# Side-chain replacements in a nanobody against an HPr phosphocarrier

The target was an HPr-family phosphocarrier from *Succinatimonas hippei*.

Target sequence: MIEFSFRISDGKCIHTRPAGELAKLLSAFSSDVTIEHKNQVADGKNLMSLMSLNLRGGDVIKIQIHGTDEIKVQHQCEYFLLNNF

Starting nanobody, numbered sequentially: QVQLVESGGGLVQAGGSLRLSCAASGFTFSIRHGWWYRQAPGKEREWVAAILGRGGRTWYADSVKGRFTISRDNAKNTVYLQMNSLKPEDTAVYYCNVVIPKNPLIMIRYWGQGTQVTVSA

Predicted starting complex, target first:
Amino acid sequence: MIEFSFRISDGKCIHTRPAGELAKLLSAFSSDVTIEHKNQVADGKNLMSLMSLNLRGGDVIKIQIHGTDEIKVQHQCEYFLLNNF
Amino acid sequence: QVQLVESGGGLVQAGGSLRLSCAASGFTFSIRHGWWYRQAPGKEREWVAAILGRGGRTWYADSVKGRFTISRDNAKNTVYLQMNSLKPEDTAVYYCNVVIPKNPLIMIRYWGQGTQVTVSA
Repeated sequence: MIEFSFRISDGKCIHTRPAGELAKLLSAFSSDVTIEHKNQVADGKNLMSLMSLNLRGGDVIKIQIHGTDEIKVQHQCEYFLLNNF
Repeated sequence: QVQLVESGGGLVQAGGSLRLSCAASGFTFSIRHGWWYRQAPGKEREWVAAILGRGGRTWYADSVKGRFTISRDNAKNTVYLQMNSLKPEDTAVYYCNVVIPKNPLIMIRYWGQGTQVTVSA
């Protein structure tokens, strides 16, 4: 299992388009992916679940990945987060 | 009500062993993933071990692999952490937790109160 934290850039928020792109990216992999903010946990492969976190700039999220391709998922997820949030 | 109660912590010399227990109520571990985390003084809480609800597959952090074993007793609704070959670096408060659906879109992580493990040189 892999776990890492990410801080959303000031002036950014997760809205429908980037959340949908993230969910689509993560859905290409077999590993389970969860995104957590303050004990609320979302399915990283589910757009509506991600939107329900109501993330804003400055929020720190924790990402957990477990599965056979978890290292590849971590790299793709980190790259996406850094370039979009 | 979801409740998790850790027990079995204590003071032990380096090289020793302890077995932690996490007794659960309000849900069943047989269908939920069980997790152990730890937090040393001045450090962030870190993942240690996991056991999947279905199939019981186990996962370990590299720092504890080969020394710690997570297991589950479904009859007692309890998850265990067997800690062998303990090192002073393993000194921390150990927490179990579970993630439970609140609704179709969001899950909630619930934590126990923690149990102190102290490993002396």

Every structure and effect on binding described here was computed, and none was measured.

## Design 1: Arg109→Ser

We began with Arg109→Ser in CDR3, using the starting nanobody as our template, the best design so far. The arginine made a salt bridge with target Glu36, a hydrogen bond to Gln64 and a backbone pairing with Asn39. The design ranked far worse and could not be placed confidently on the target. Serine is short and uncharged, and this template probably depended on the arginine's reach.

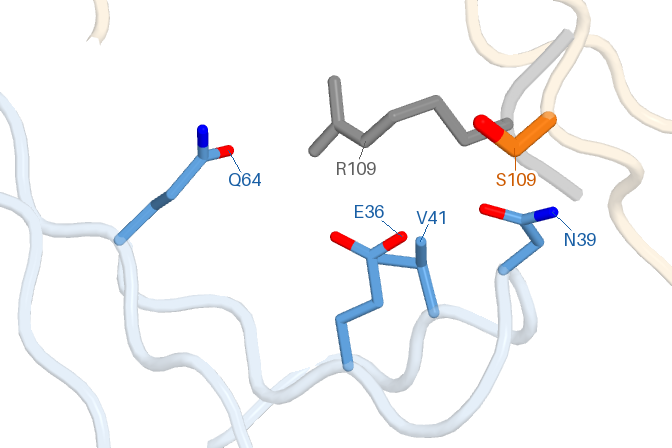
Arg109→Ser laid onto the template's pose, with the old side chain gray, the new one orange and target Glu36, Asn39, Val41 and Gln64 blue. The close-ups each come from a single predicted structure, whose polar contacts are dashed; only those that persist from model to model count as bonds in the text.

## Design 2: Trp59→Gly, Ile106→Lys, Ile108→Leu

Trp59 in CDR2 grazed target Met1, Gly67 and Glu70. In CDR3, both isoleucines lay against target Gln40, and Ile106 also reached helical Ser52 and Leu53. This combination came out far behind in the prediction, with no reliable pose. A charge beside Leu53 may have been costly, though any of the three replacements could have been responsible.

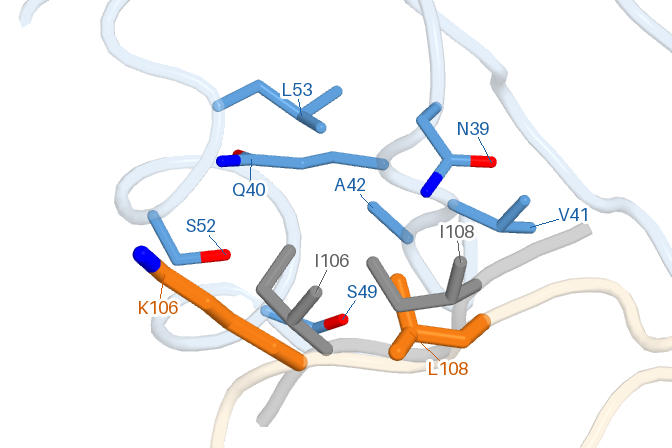
Ile106→Lys and Ile108→Leu near target Gln40, Ser52 and Leu53.

## Design 3: His33→Asn, Leu105→Tyr, Arg109→Phe

His33 in CDR1 brushed target His66. Leu105 in CDR3 rested on helical Met48 and Ser49, with a backbone hydrogen bond to the serine, while Arg109 held target Glu36. The result was a far poorer predicted binder whose placement was uncertain. Losing the salt bridge was one plausible cause.

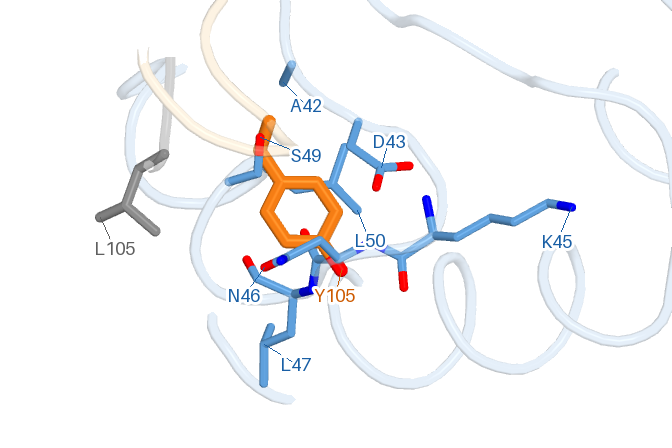
Leu105→Tyr laid onto the template's pose, near target Asn46, Leu47 and Ser49.

## Design 4: Leu105→Ile, Ile106→Phe

Here we replaced two neighbors that together covered target Met48, Ser49, Ser52 and Leu53. By the score, the design was far inferior, and no convincing complex emerged. Both side chains stayed hydrophobic, which suggested that shape mattered against this helix.

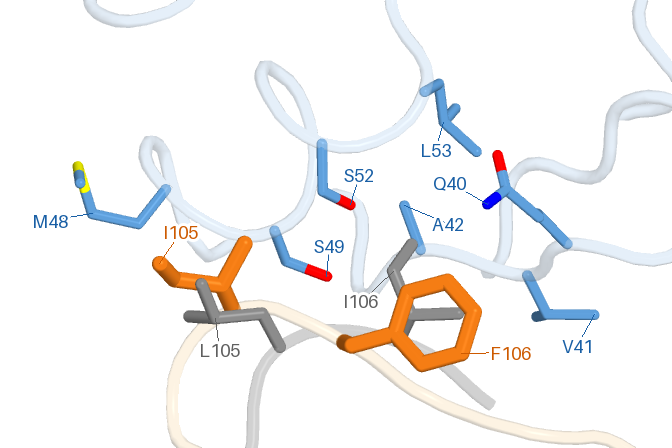
Leu105→Ile and Ile106→Phe beside target Met48, Ser49, Ser52 and Leu53.

## Design 5: Leu105→Met, Arg109→Val

Leu105 had touched the target's helix at Met48, and Arg109 its strands at Glu36 and Gln64. This pair ranked far worse, without a dependable pose. Valine cannot make the arginine's polar bonds, a likely cost, although methionine's share was not separated.

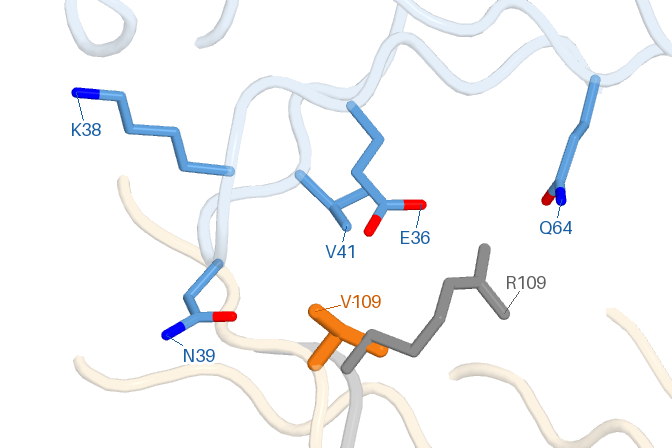
Arg109→Val near target Glu36, Asn39 and Gln64.

## Design 6: Met107→Thr

Met107 in CDR3 lay against target Val41 and hydrogen-bonded to it, backbone to backbone. With threonine, the nanobody fell far behind in the prediction and had no trustworthy placement. Threonine branches right beside the main chain, where it may have crowded that pairing.

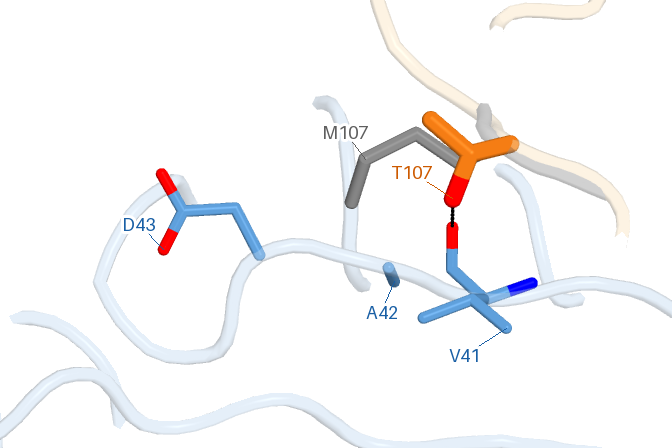
Met107→Thr beside target Val41, Ala42 and Asp43.

## Design 7: Leu52→Phe, Arg109→Val

Binder Leu52, in CDR2, only skimmed target His66, whereas Arg109 carried the salt bridge to Glu36. The design was a poorer predicted binder, its pose unresolved. The missing arginine again seemed the likelier explanation.

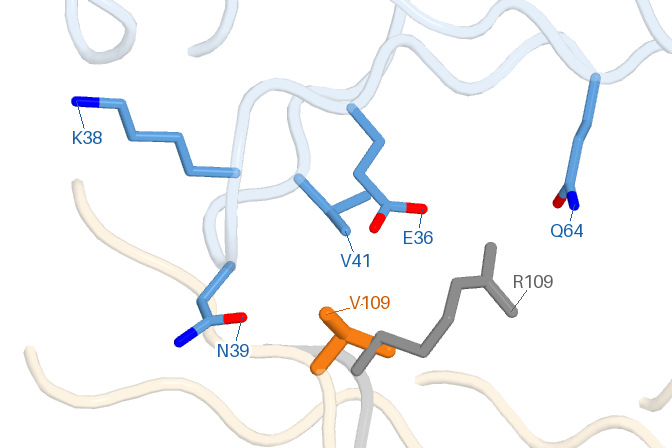
Arg109→Val with target Glu36, Asn39 and Gln64.

## Design 8: Gly55→Ser, Leu105→Phe

Gly55 in CDR2 had no lasting contact with the target, and Leu105 sat on target Met48 and Ser49. This design ranked far better and became the template.

Ser55 made no steady contact either, and Phe105 kept only Met48. Elsewhere, binder Trp35 and Trp47 engaged target His66, and Leu52 met target Asp32, while Trp35 left target Met1 and Tyr37 left target Glu3. The nanobody may have settled more favorably on the strands, but neither replacement could be credited alone.

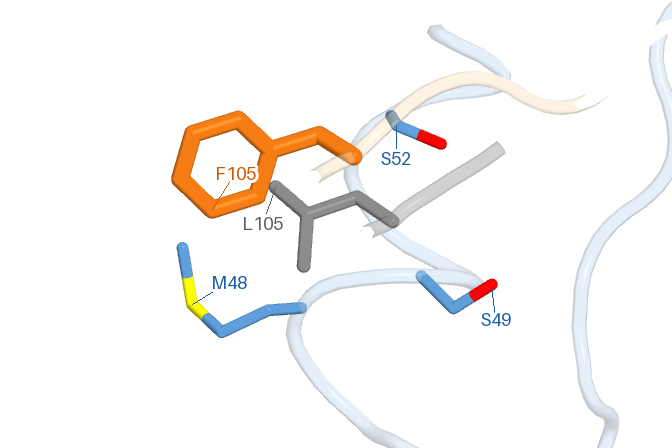
Leu105→Phe near target Met48, Ser49 and Ser52.

## Design 9: Leu52→Phe, Phe105→Pro, Met107→Gly

In the new template, Leu52 touched target Asp32 and His66, Phe105 touched Met48, and Met107 paired with Val41. The design ranked about level, so the template stayed.

Phe52 added target Thr34, and Pro105 regained Ser49. Gly107 lost the side-chain packing but preserved the backbone bond, while Ile106 spread onto target Val41 and Ala42. Gains may have offset losses, with the main chain apparently the essential part of position 107.

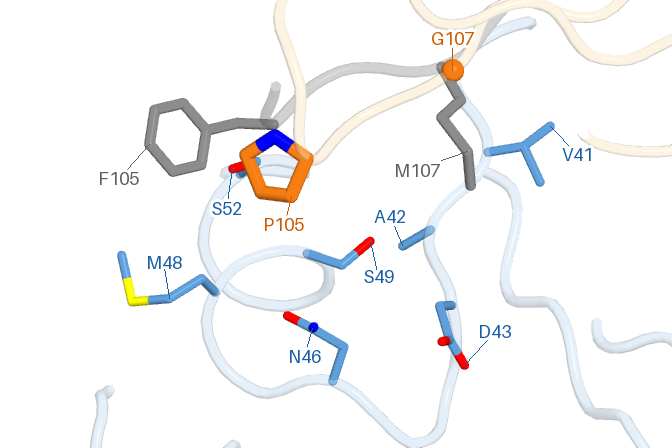
Phe105→Pro and Met107→Gly near target Val41, Met48 and Ser49.

## Design 10: Phe105→Met

Phe105 rested against target Met48. Methionine in its place gave a better predicted binder, which we carried forward as the template. Met105 kept that contact and added a backbone hydrogen bond to target Ser52, while Arg57 in CDR2 came against target Asp32. A flexible side chain perhaps let the loop sit more comfortably on the helix.

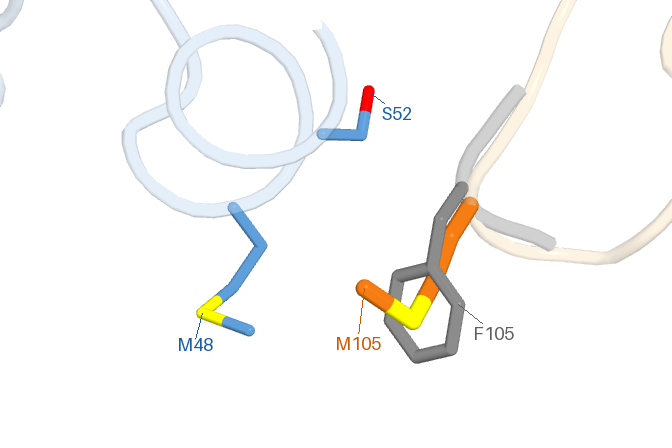
Phe105→Met beside target Met48 and Ser52.

## Design 11: Ile108→Thr

Ile108 leaned on Gln40, in a target strand. The threonine version was inferior by the score. Thr108 touched target Asn39 instead, so the smaller, more polar side chain had probably given up useful cover over Gln40.

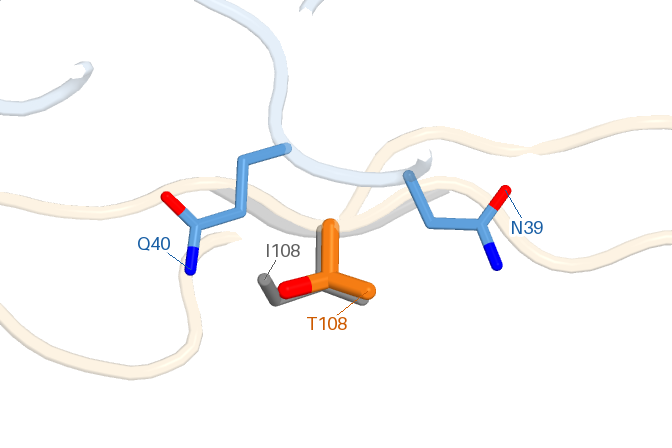
Ile108→Thr beside target Asn39 and Gln40.

## Design 12: Ala50→Ile

Ala50 in CDR2 made only glancing contact with target His66. The design came out far behind in the prediction and lacked a credible pose. With binder Trp35, Trp47, Leu52 and Trp59 already around that histidine, there was probably no room for isoleucine.

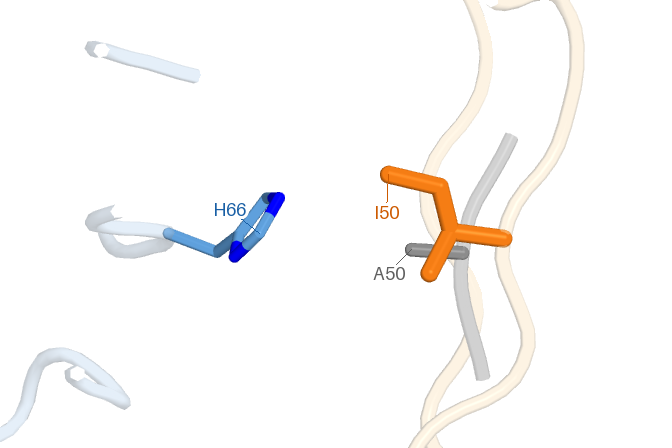
Ala50→Ile next to target His66.

## Design 13: Trp59→Tyr, Ile106→Leu, Arg109→Thr

By now Trp59 hydrogen-bonded to target Asp32 and covered His66 and Gly67. Ile106 touched target Gln40, and Arg109 still held Glu36. Replacing all three produced a far poorer predicted binder that could not be positioned reliably. Separate parts of the interface had changed at once, leaving the cause open.

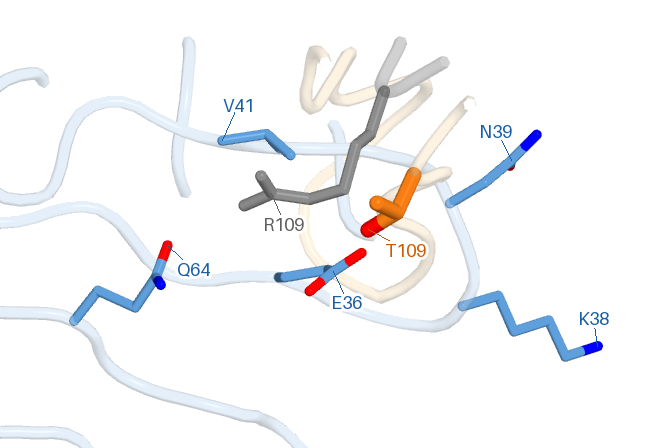
Arg109→Thr laid onto the template's pose, near target Glu36, Asn39 and Gln64.

## Design 14: Leu52→Arg, Met107→Ile, Ile108→His

Leu52 lay on target Asp32 and His66, Met107 on Val41 and Ala42, and Ile108 on Gln40. The design ranked far worse, and its pose was doubtful. Isoleucine at 107 shares threonine's branching and might likewise have hindered the backbone pairing, though the other replacements could also have contributed.

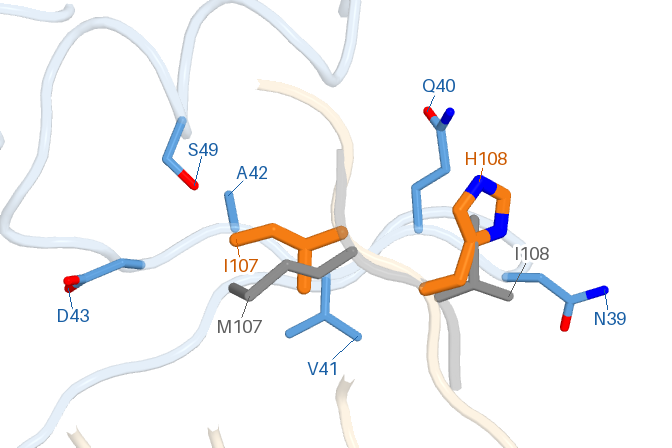
Met107→Ile and Ile108→His near target Gln40, Val41 and Ala42.

## Design 15: Val99→Ile, Ile108→Val

Val99 in CDR3 touched target Val41, and Ile108 touched Gln40. By the score, this pair was far inferior.

Ile99 still met Val41, but Val108 left Gln40 and only brushed Asn39. Binder Met107 gained target Asp43, while Arg57 lost Asp32 and Arg109 lost Val41. Extra bulk at 99 and shorter reach at 108 may have shifted the loop, although the contacts hardly explained so large a drop.

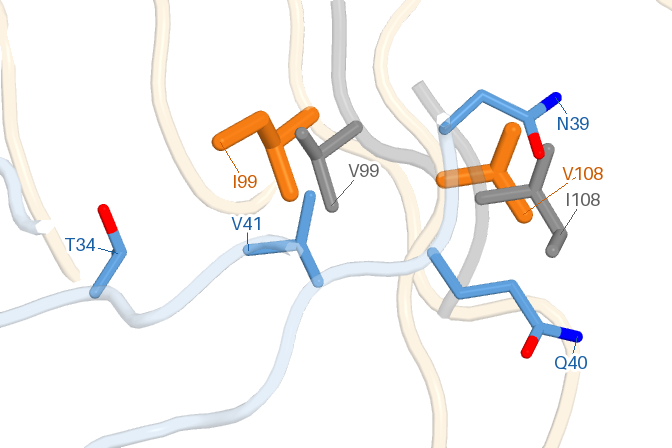
Val99→Ile and Ile108→Val near target Asn39, Gln40 and Val41.

## Design 16: Met105→Asn, Arg109→Ser

Met105 contacted target Met48 and Ser52, while Arg109 engaged Glu36, Asn39, Val41 and Gln64. The design came out roughly even in the prediction, and the template was retained.

Asn105 and Ser109 kept only their backbone bonds, to target Ser52 and Asn39 respectively. Binder Trp35 moved its hydrogen bond from target His66 to Gln64, perhaps standing in for the arginine. A replacement that was very costly in design 1 was thus tolerated in this setting.

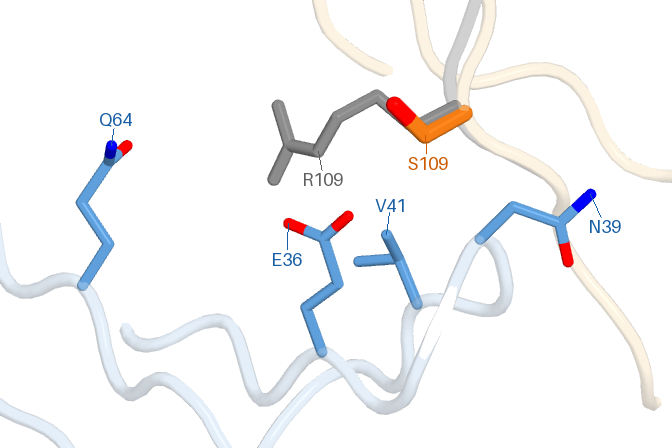
Arg109→Ser near target Glu36, Asn39, Val41 and Gln64.

## Design 17: Val99→Ala, Met105→Asn, Arg109→Ser

We repeated the previous pair and also shortened Val99, which lay against target Val41. This design was superior by the score and became the template.

Ala99 still touched Val41, now joined by Ile106. Asn105 met target Met48 and made a backbone hydrogen bond to Ser49, Ser109 both paired with and rested on Asn39, and Trp35 again held Gln64. Only the alanine distinguished this design from design 16, so it accounted for the gain in this background, probably by letting CDR3 settle closer around Val41.

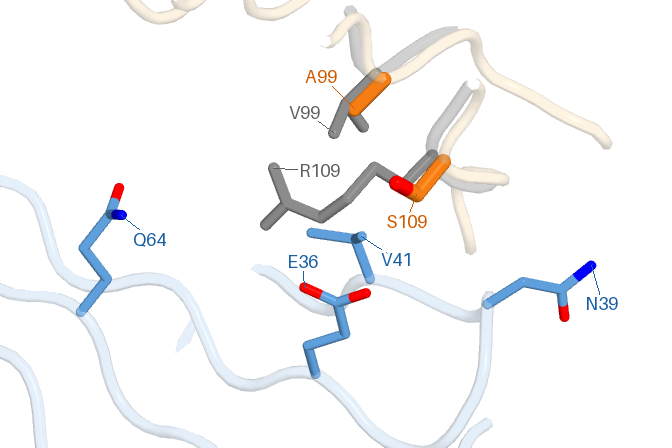
Arg109→Ser and Val99→Ala near target Glu36, Asn39, Val41 and Gln64.

## Design 18: His33→Pro, Ser109→Asp

His33 now rested on target Thr34, and Ser109 paired with target Asn39. The design was a far poorer predicted binder, with no well-defined complex. Aspartate may have been repelled by target Glu36, or proline may have distorted CDR1.

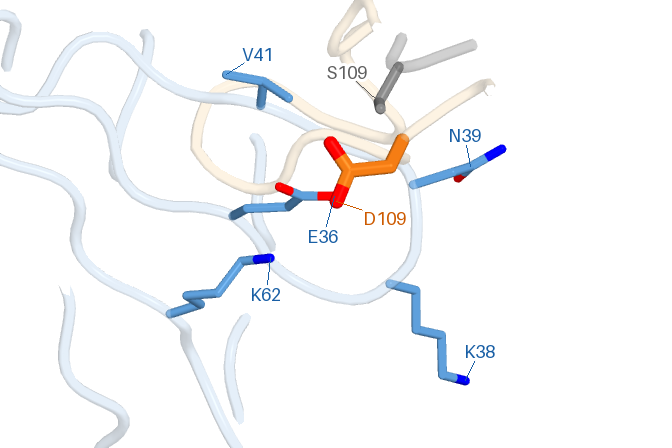
Ser109→Asp laid onto the template's pose, near target Glu36, Lys38 and Asn39.

## The resulting nanobody

Design 17 was the best overall, ranking far better than the start and having a confidently predicted interface. It carried Gly55→Ser, Val99→Ala, Leu105→Asn and Arg109→Ser.

Final sequence: QVQLVESGGGLVQAGGSLRLSCAASGFTFSIRHGWWYRQAPGKEREWVAAILGRSGRTWYADSVKGRFTISRDNAKNTVYLQMNSLKPEDTAVYYCNVAIPKNPNIMISYWGQGTQVTVSA

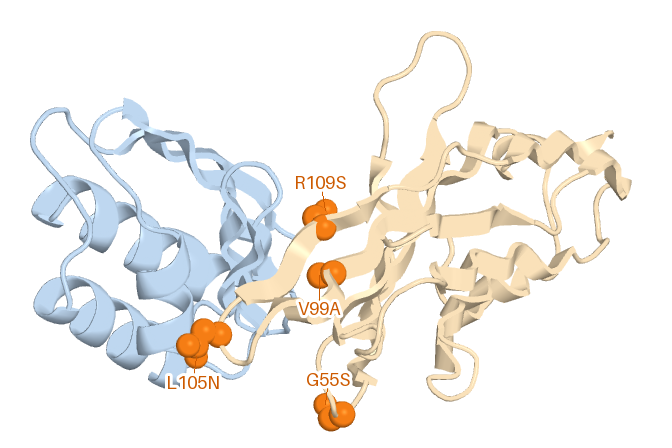
The final complex, with the target pale blue, the binder pale orange and side chains that differ from the start as orange spheres.

## What the target wanted from a binder

The predictions favored a CDR3 that paired its backbone with target Val41 and Asn39, through positions 107 and 109. Around that pairing, they preferred a small alanine at 99, methionine at 107, and isoleucines at 106 and 108 covering target Gln40, with Ile106 extending to Leu53. Position 105, facing target Met48, was more permissive: phenylalanine, methionine and asparagine each served in a template. Position 109 appeared to need arginine at first, but serine sufficed in later designs where Trp35 held target Gln64.

On the target's strands, the predictions favored Trp35 and Tyr37 hydrogen-bonding to Gln64, Trp47, Leu52 and Trp59 surrounding His66, and a positive Arg57 opposite Asp32.

They disfavored bulk at binder position 50, and threonine at 107 or 108. Extra bulk at 99, a positive charge at 106 and a negative one at 109 also looked worth avoiding, though each was tried only alongside other replacements.